The target is a Rieske domain-containing protein from Alphaproteobacteria.

Target sequence: MAWHAVAKAEDVAEGTVRAASAAGIMLALYRIDGAFYATSDVCTHAFALLSDGYLDGDCIECPIHQALFHVPTGEVRSEPASVPLKTYPIRLEGDTLMVEIAED

Starting nanobody, numbered sequentially along the chain: QVQLQESGGGLVQAGGSLRLSCAGSGRSLSTFLLAWFRQAPGKEREFVSSISPDGGTLVYRDSVKGRFTIARDNAANAVYLQMNSLKPEDTAVYYCAAPDPRTLRVYWGQGTQVTVSS

A model of the two together, with the target as the first chain:
């Protein structure tokens, strides 16, 4: 497990989702009620980017087929998705967001 | 661990067709989501199409629906993009992409140039 710098905290506005990457993984970063979250950016239903989707409260909607996931846990909230999103630990170091990703 | 190699690009007149292929080596692609992206000069890489591991879910960017068809052949360890009714705005380097189903790391091919002349 290794921590990777992925964004400045100021670049992830409250109530938004933003694309990032680290260790070859496409990531979505979220700011919800002042807390930061990270998930895979790839929807488990189809290869579509959640950072292009719609954040409604603490749920992210896939832009293609309206699959809905709970951001803090990755849990599926609606069809057509059936596989949870991978979530990643995130922390703030100074002004920089860090995400923990498993090493190969 | 996975190597991807695209082929089938080239120069074609508007209205023409090309078939892109992406061959995988190192590992079977049968459990991977497979996708095509493209990148025109000075622009960001953009999603074109994807296909689920079982072939049952096909996704297309709106601007290529009805013109492009994605297909996979697990026995050949390959994914294809049939491109019909090509337009100059389809001109780009086309890449295949395969996110590892376990680690989610994305393997990319080297790209193949598609040029559509008016």
């Amino acid at each position: 497990m290794a921590w990777h710098a992925v964004a400045k905290a100021e670049d992830v506005a409250e109530g938004t989702v933003r694309a990032a990457s680290a260790a070859g993984i496409m990531l979505a970063l979220y700011r919800i009620d002042g807390a930061f979250y990270a998930t895979s950016d790839v929807c488990t239903h189809a290869f579509a980017l959640l950072s292009d989707g719609y954040l409604d409260g603490d749920c992210i909607e896939c832009p293609i087929h309206q699959a809905l996931f709970h951001v803090p846990t990755g849990e599926v909230r609606s069809e057509p998705a059936s596989v949870p999103l991978k979530t990643y630990p995130i922390r703030l170091e100074g002004d920089t967001l860090m995400v923990e990703i498993a090493e190969d | 661990q996975v190597q991807l190699q695209e082929s089938g690009g080239g120069l074609v007149q508007a209205g023409g067709s090309l078939r892109l292929s992406c061959a995988g080596s190192g590992r079977s692609l049968s459990t991977f989501l497979l996708a095509w992206f493209r990148q025109a000069p000075g622009k960001e890489r953009e999603f074109v199409s994807s296909i689920s591991p079982d072939g049952g879910t096909l996704v297309y960017r709106d601007s290529v629906k009805g013109r492009f068809t994605i297909a996979r052949d697990n026995a050949a360890n390959a994914v294809y993009l049939q491109m019909n009714s090509l337009k100059p705005e389809d001109t780009a380097v086309y890449y295949c992409a395969a996110p590892d189903p376990r680690t989610l790391r994305v393997y990319w091919g080297q790209g193949t140039q598609v040029t559509v002349s008016s």

However plausible they look, the structures and binding effects below were computed, not measured.

The first mutant was R105W, in CDR3. The nanobody's Arg105 hydrogen-bonded to the backbone of target Ala23, rested against Gly24 and formed a salt bridge with Asp104. The change was predicted to be severely damaging. No reliable bound arrangement emerged, perhaps because a rigid indole fits poorly where a flexible chain had lain.

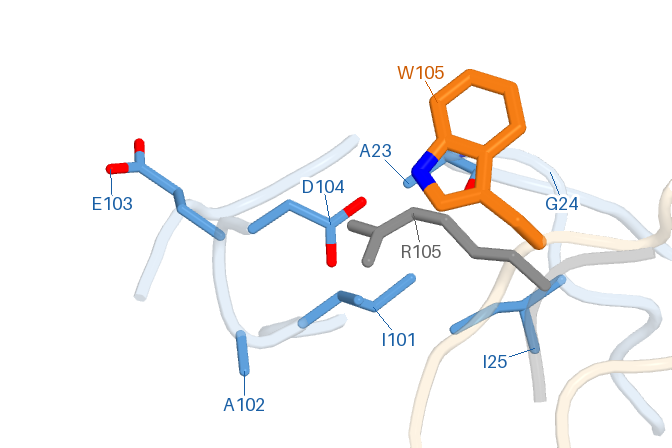
R105W overlaid on the earlier pose near Ala23, Gly24 and Asp104, with the old side chain gray, the new one orange and target residues blue. Throughout, dashed lines are the polar contacts of just the one model drawn; the description keeps to bonds found in a majority of the models.

A97E changed a CDR3 alanine that only grazed target Phe47. It was predicted to diminish binding sharply. The complex could not be modelled with confidence, and crowding a carboxylate against a hydrophobic ring was the likely problem.

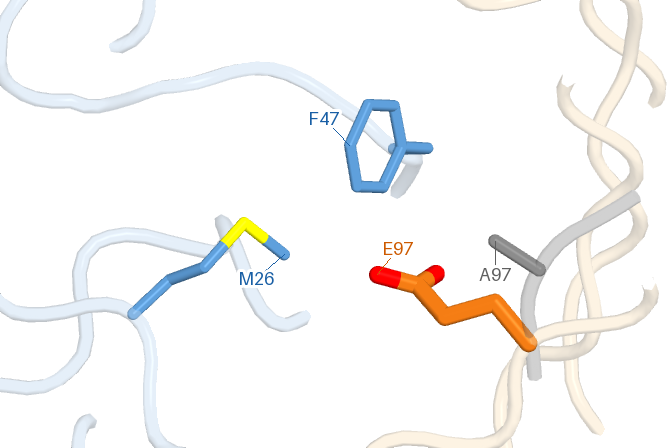
A97E beside target Met26 and Phe47.

In T103H, the original CDR3 threonine lightly brushed the target's Ile25, Tyr88 and Asp104. This mutant was a far poorer predicted binder. It had no dependable placement, so too little room for an imidazole is only a guess.

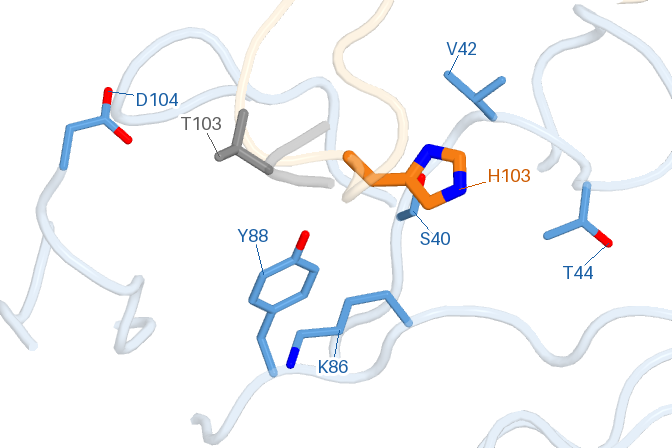
T103H overlaid on the earlier pose, near target Lys86, Tyr88 and Asp104.

R105V replaced the arginine that engaged target Ala23, Gly24 and Asp104. The change was predicted to be tolerated, with no clear gain, and the starting sequence remained the working design. Valine only skimmed Ala23, Gly24 and Ile25, suggesting that the arginine's polar bonds were dispensable in this background.

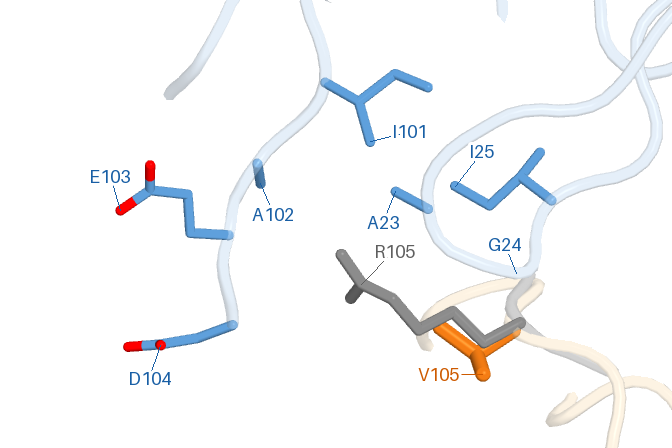
R105V near target Ala23, Gly24, Ile25 and Asp104.

P99H altered a CDR3 proline that lay against target Phe47. It was predicted to boost binding greatly and became the working design. Histidine kept that contact and also reached target Val42. Elsewhere, the nanobody's Ala97 and Val106 now packed against Phe47, and its framework Phe37 met target Leu49. The flat ring probably filled this hydrophobic patch better, and losing proline's backbone constraint may have let the loop settle.

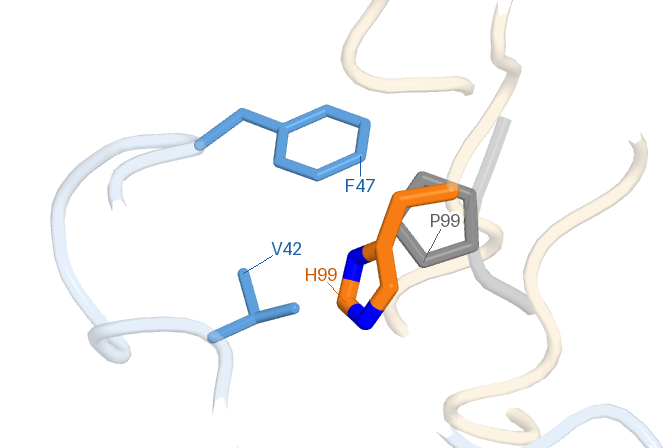
P99H with target Val42 and Phe47.

R102S changed a CDR3 arginine that had no lasting contact with the target. It was predicted to be harmless but no improvement, and was not kept. Serine made no steady contact either, as would suit a position facing solvent.

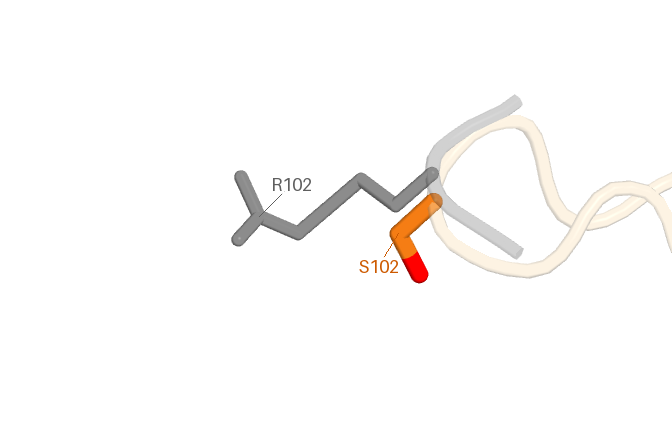
R102S, with no target residue close enough to be drawn.

Next came V106E. This CDR3 valine shared a backbone-to-backbone hydrogen bond with target Gly24 and nestled against Met26 and Phe47. Predicted binding was greatly diminished. The model found no convincing way to dock the mutant, presumably because a charge is costly to bury among nonpolar side chains.

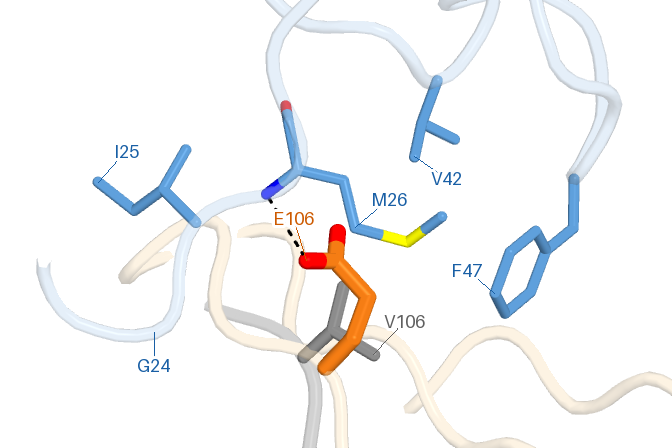
V106E near target Gly24, Met26 and Phe47.

R105A shortened the arginine, which in the working design still bonded to target Ala23 and Asp104. The mutant was a poorer predicted binder. Alanine lost those bonds and made only faint contact with Gly24 and Ile25. Valine had done without them too, so it may offer useful bulk that alanine lacks, though it was tested before P99H.

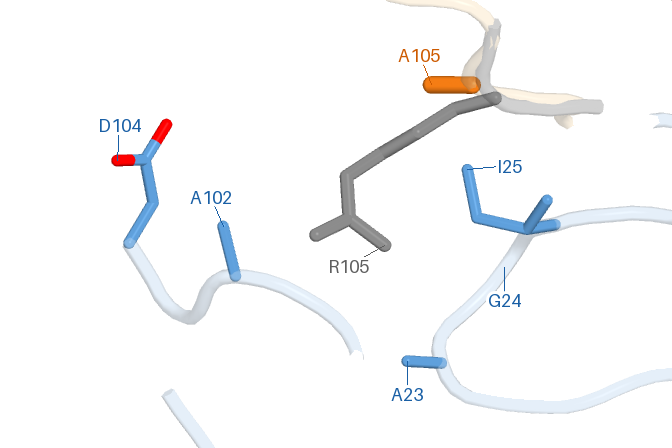
R105A near target Ala23, Gly24, Ile25 and Asp104.

L33V was in CDR1, where leucine packed against target Ala46 and Phe47. The change was predicted to be very harmful. Valine kept Phe47 and lost Ala46, a modest difference that does not by itself explain so large a drop.

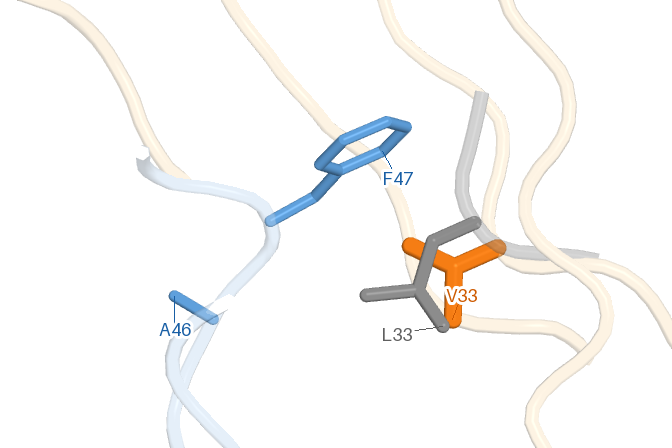
L33V with target Ala46 and Phe47.

V106R returned to the valine that paired with the backbone of target Gly24 and touched Met26 and Phe47. This was a much poorer predicted binder. As with glutamate, no trustworthy complex formed, suggesting that the site rejects long, charged side chains of either sign.

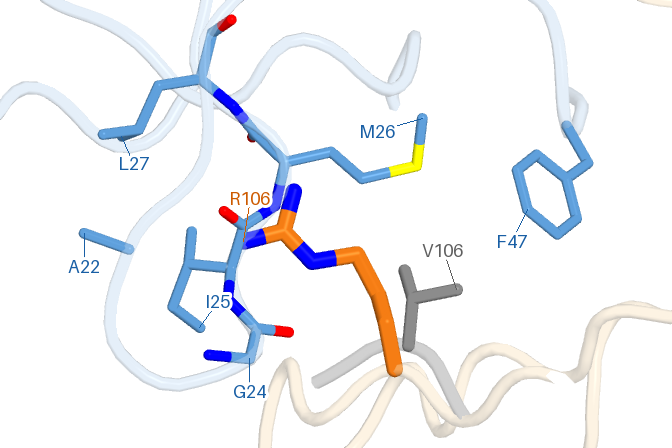
V106R overlaid on the earlier pose, near target Gly24, Met26 and Phe47.

L34M changed a CDR1 leucine at the very edge of target Phe47. It was predicted to be neutral and was not carried forward. Methionine stayed just as peripheral, and the nanobody's Val106 lost its packing against Phe47 at no evident cost. Position 34 probably serves the nanobody's own fold more than the interface.

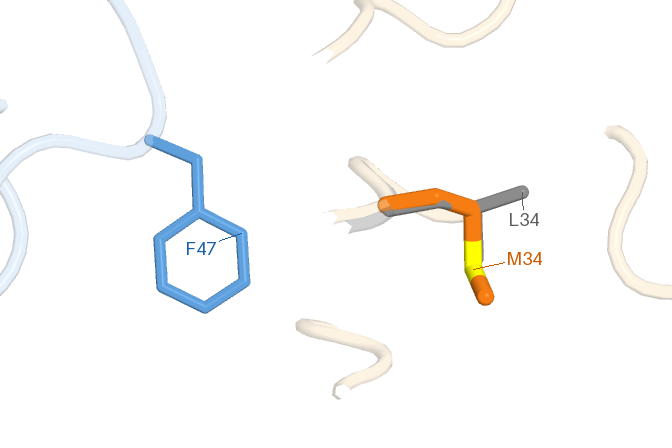
L34M near target Phe47.

L33A cut back the leucine that touched target Ala46 and Phe47. It was predicted to be advantageous and joined P99H in the working design. Like valine, alanine kept Phe47 and lost Ala46, so contacts cannot account for their opposite outcomes. Possibly a lone methyl lets Phe47 sit comfortably, whereas valine's branch close to the backbone gets in the way.

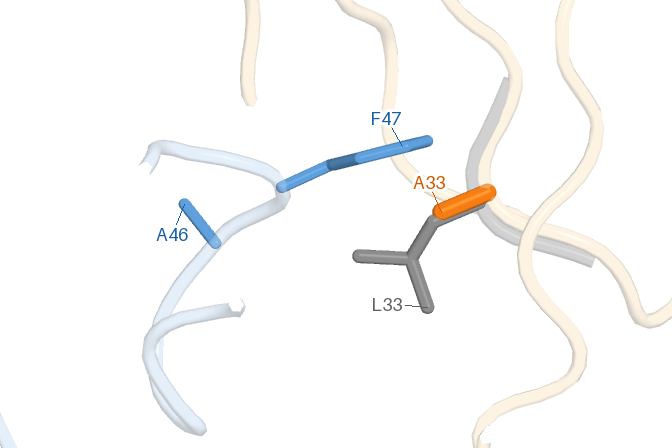
L33A with target Ala46 and Phe47.

For V106T, the valine's partners were now the backbone of target Gly24 and the side chain of Met26. The mutant was a better predicted binder and became the working design. Threonine preserved those interactions, while the nanobody's framework Glu44 gained a salt bridge with target Arg18. A valine-sized side chain with a hydroxyl may suit a partly exposed site, or a small shift in docking may have helped through the new ion pair.

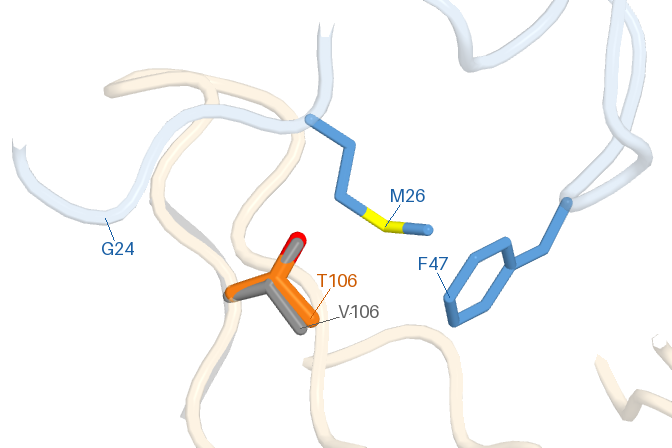
V106T near target Gly24, Met26 and Phe47.

T106I replaced that threonine, which met target Gly24 and Met26. The change was predicted to diminish binding. Isoleucine kept both interactions and reached Phe47, but the nanobody's Ala97 lost its packing on that ring. The larger side chain may have nudged Phe47 out of a better fit.

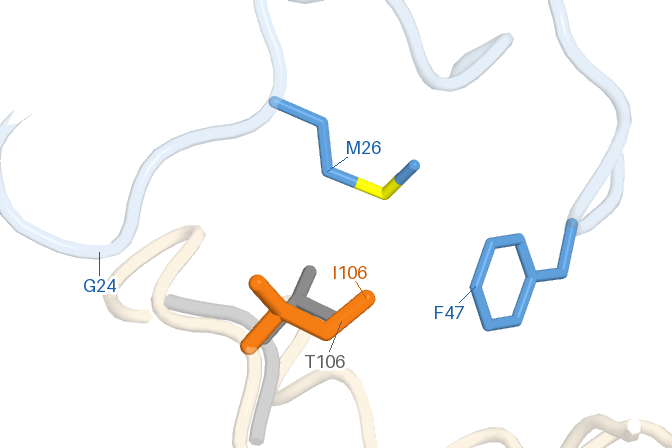
T106I near target Gly24, Met26 and Phe47.

R105D reversed the charge of the residue bonded to target Ala23 and Asp104. It was predicted to be highly damaging. Aspartate gave up those bonds and only brushed Gly24 and Ile25. Since neutral valine and alanine had cost less, repulsion from the target's Asp104 probably added to the loss.

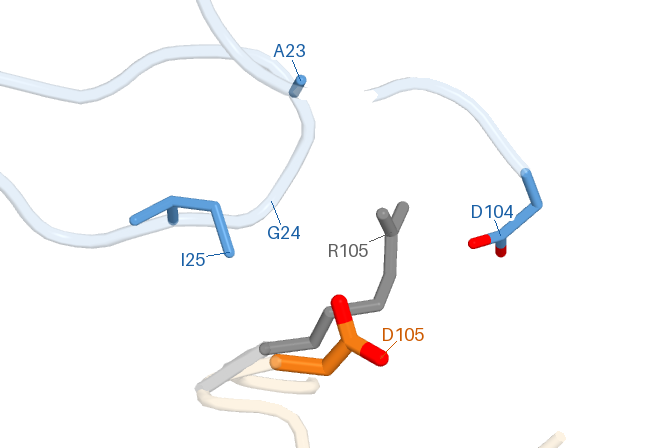
R105D near target Ala23, Gly24, Ile25 and Asp104.

L34Y put an aromatic ring in place of the leucine that grazed target Phe47. It was predicted to be tolerated without benefit and was not kept. Tyrosine hardly met Phe47 either, consistent with a side chain directed away from the interface.

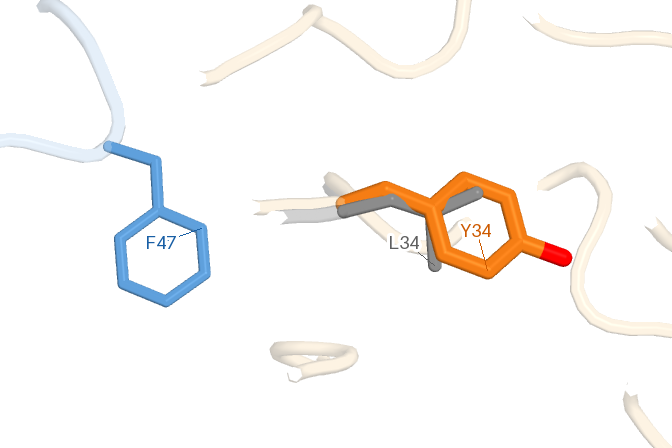
L34Y near target Phe47.

The best design overall was L33A+P99H+V106T, a far better predicted binder than the start, with a confidently modelled interface.

Final sequence: QVQLQESGGGLVQAGGSLRLSCAGSGRSLSTFALAWFRQAPGKEREFVSSISPDGGTLVYRDSVKGRFTIARDNAANAVYLQMNSLKPEDTAVYYCAAHDPRTLRTYWGQGTQVTVSS

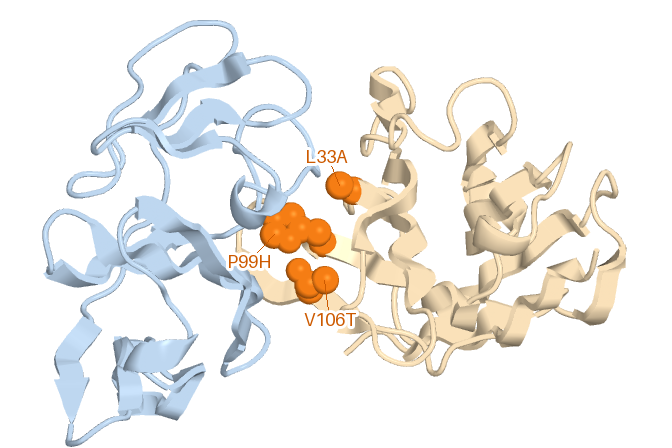
The final complex, with the target pale blue, the nanobody pale orange and the side chains that differ from the start as orange spheres.

The predictions favored a close, uncharged pocket around target Phe47, built from the nanobody's Ala33, Ala35, Phe37, Ser50, Ala97 and His99. Alanine was preferred at 33, and histidine at 99, where it also reached target Val42. Ser50 hydrogen-bonded to the Phe47 backbone, though it was never varied.

Beside that pocket, the models favored a compact, uncharged residue at nanobody position 106, threonine being the best tried, paired with the backbone of target Gly24 and resting on Met26. At 105, arginine suited the target's Ala23 and Asp104, although valine matched it in the starting background. Further contacts, none tested directly, joined the nanobody's Glu44 to target Arg18, Val59 to Ile64, Leu104 to Lys86, and Phe37 and Trp108 to Met26.

Nanobody positions 34 and 102 accepted the changes tried but offered no gain. The predictions argued against valine at 33, glutamate at 97, histidine at 103, tryptophan, aspartate or alanine at 105, and charge or extra bulk at 106.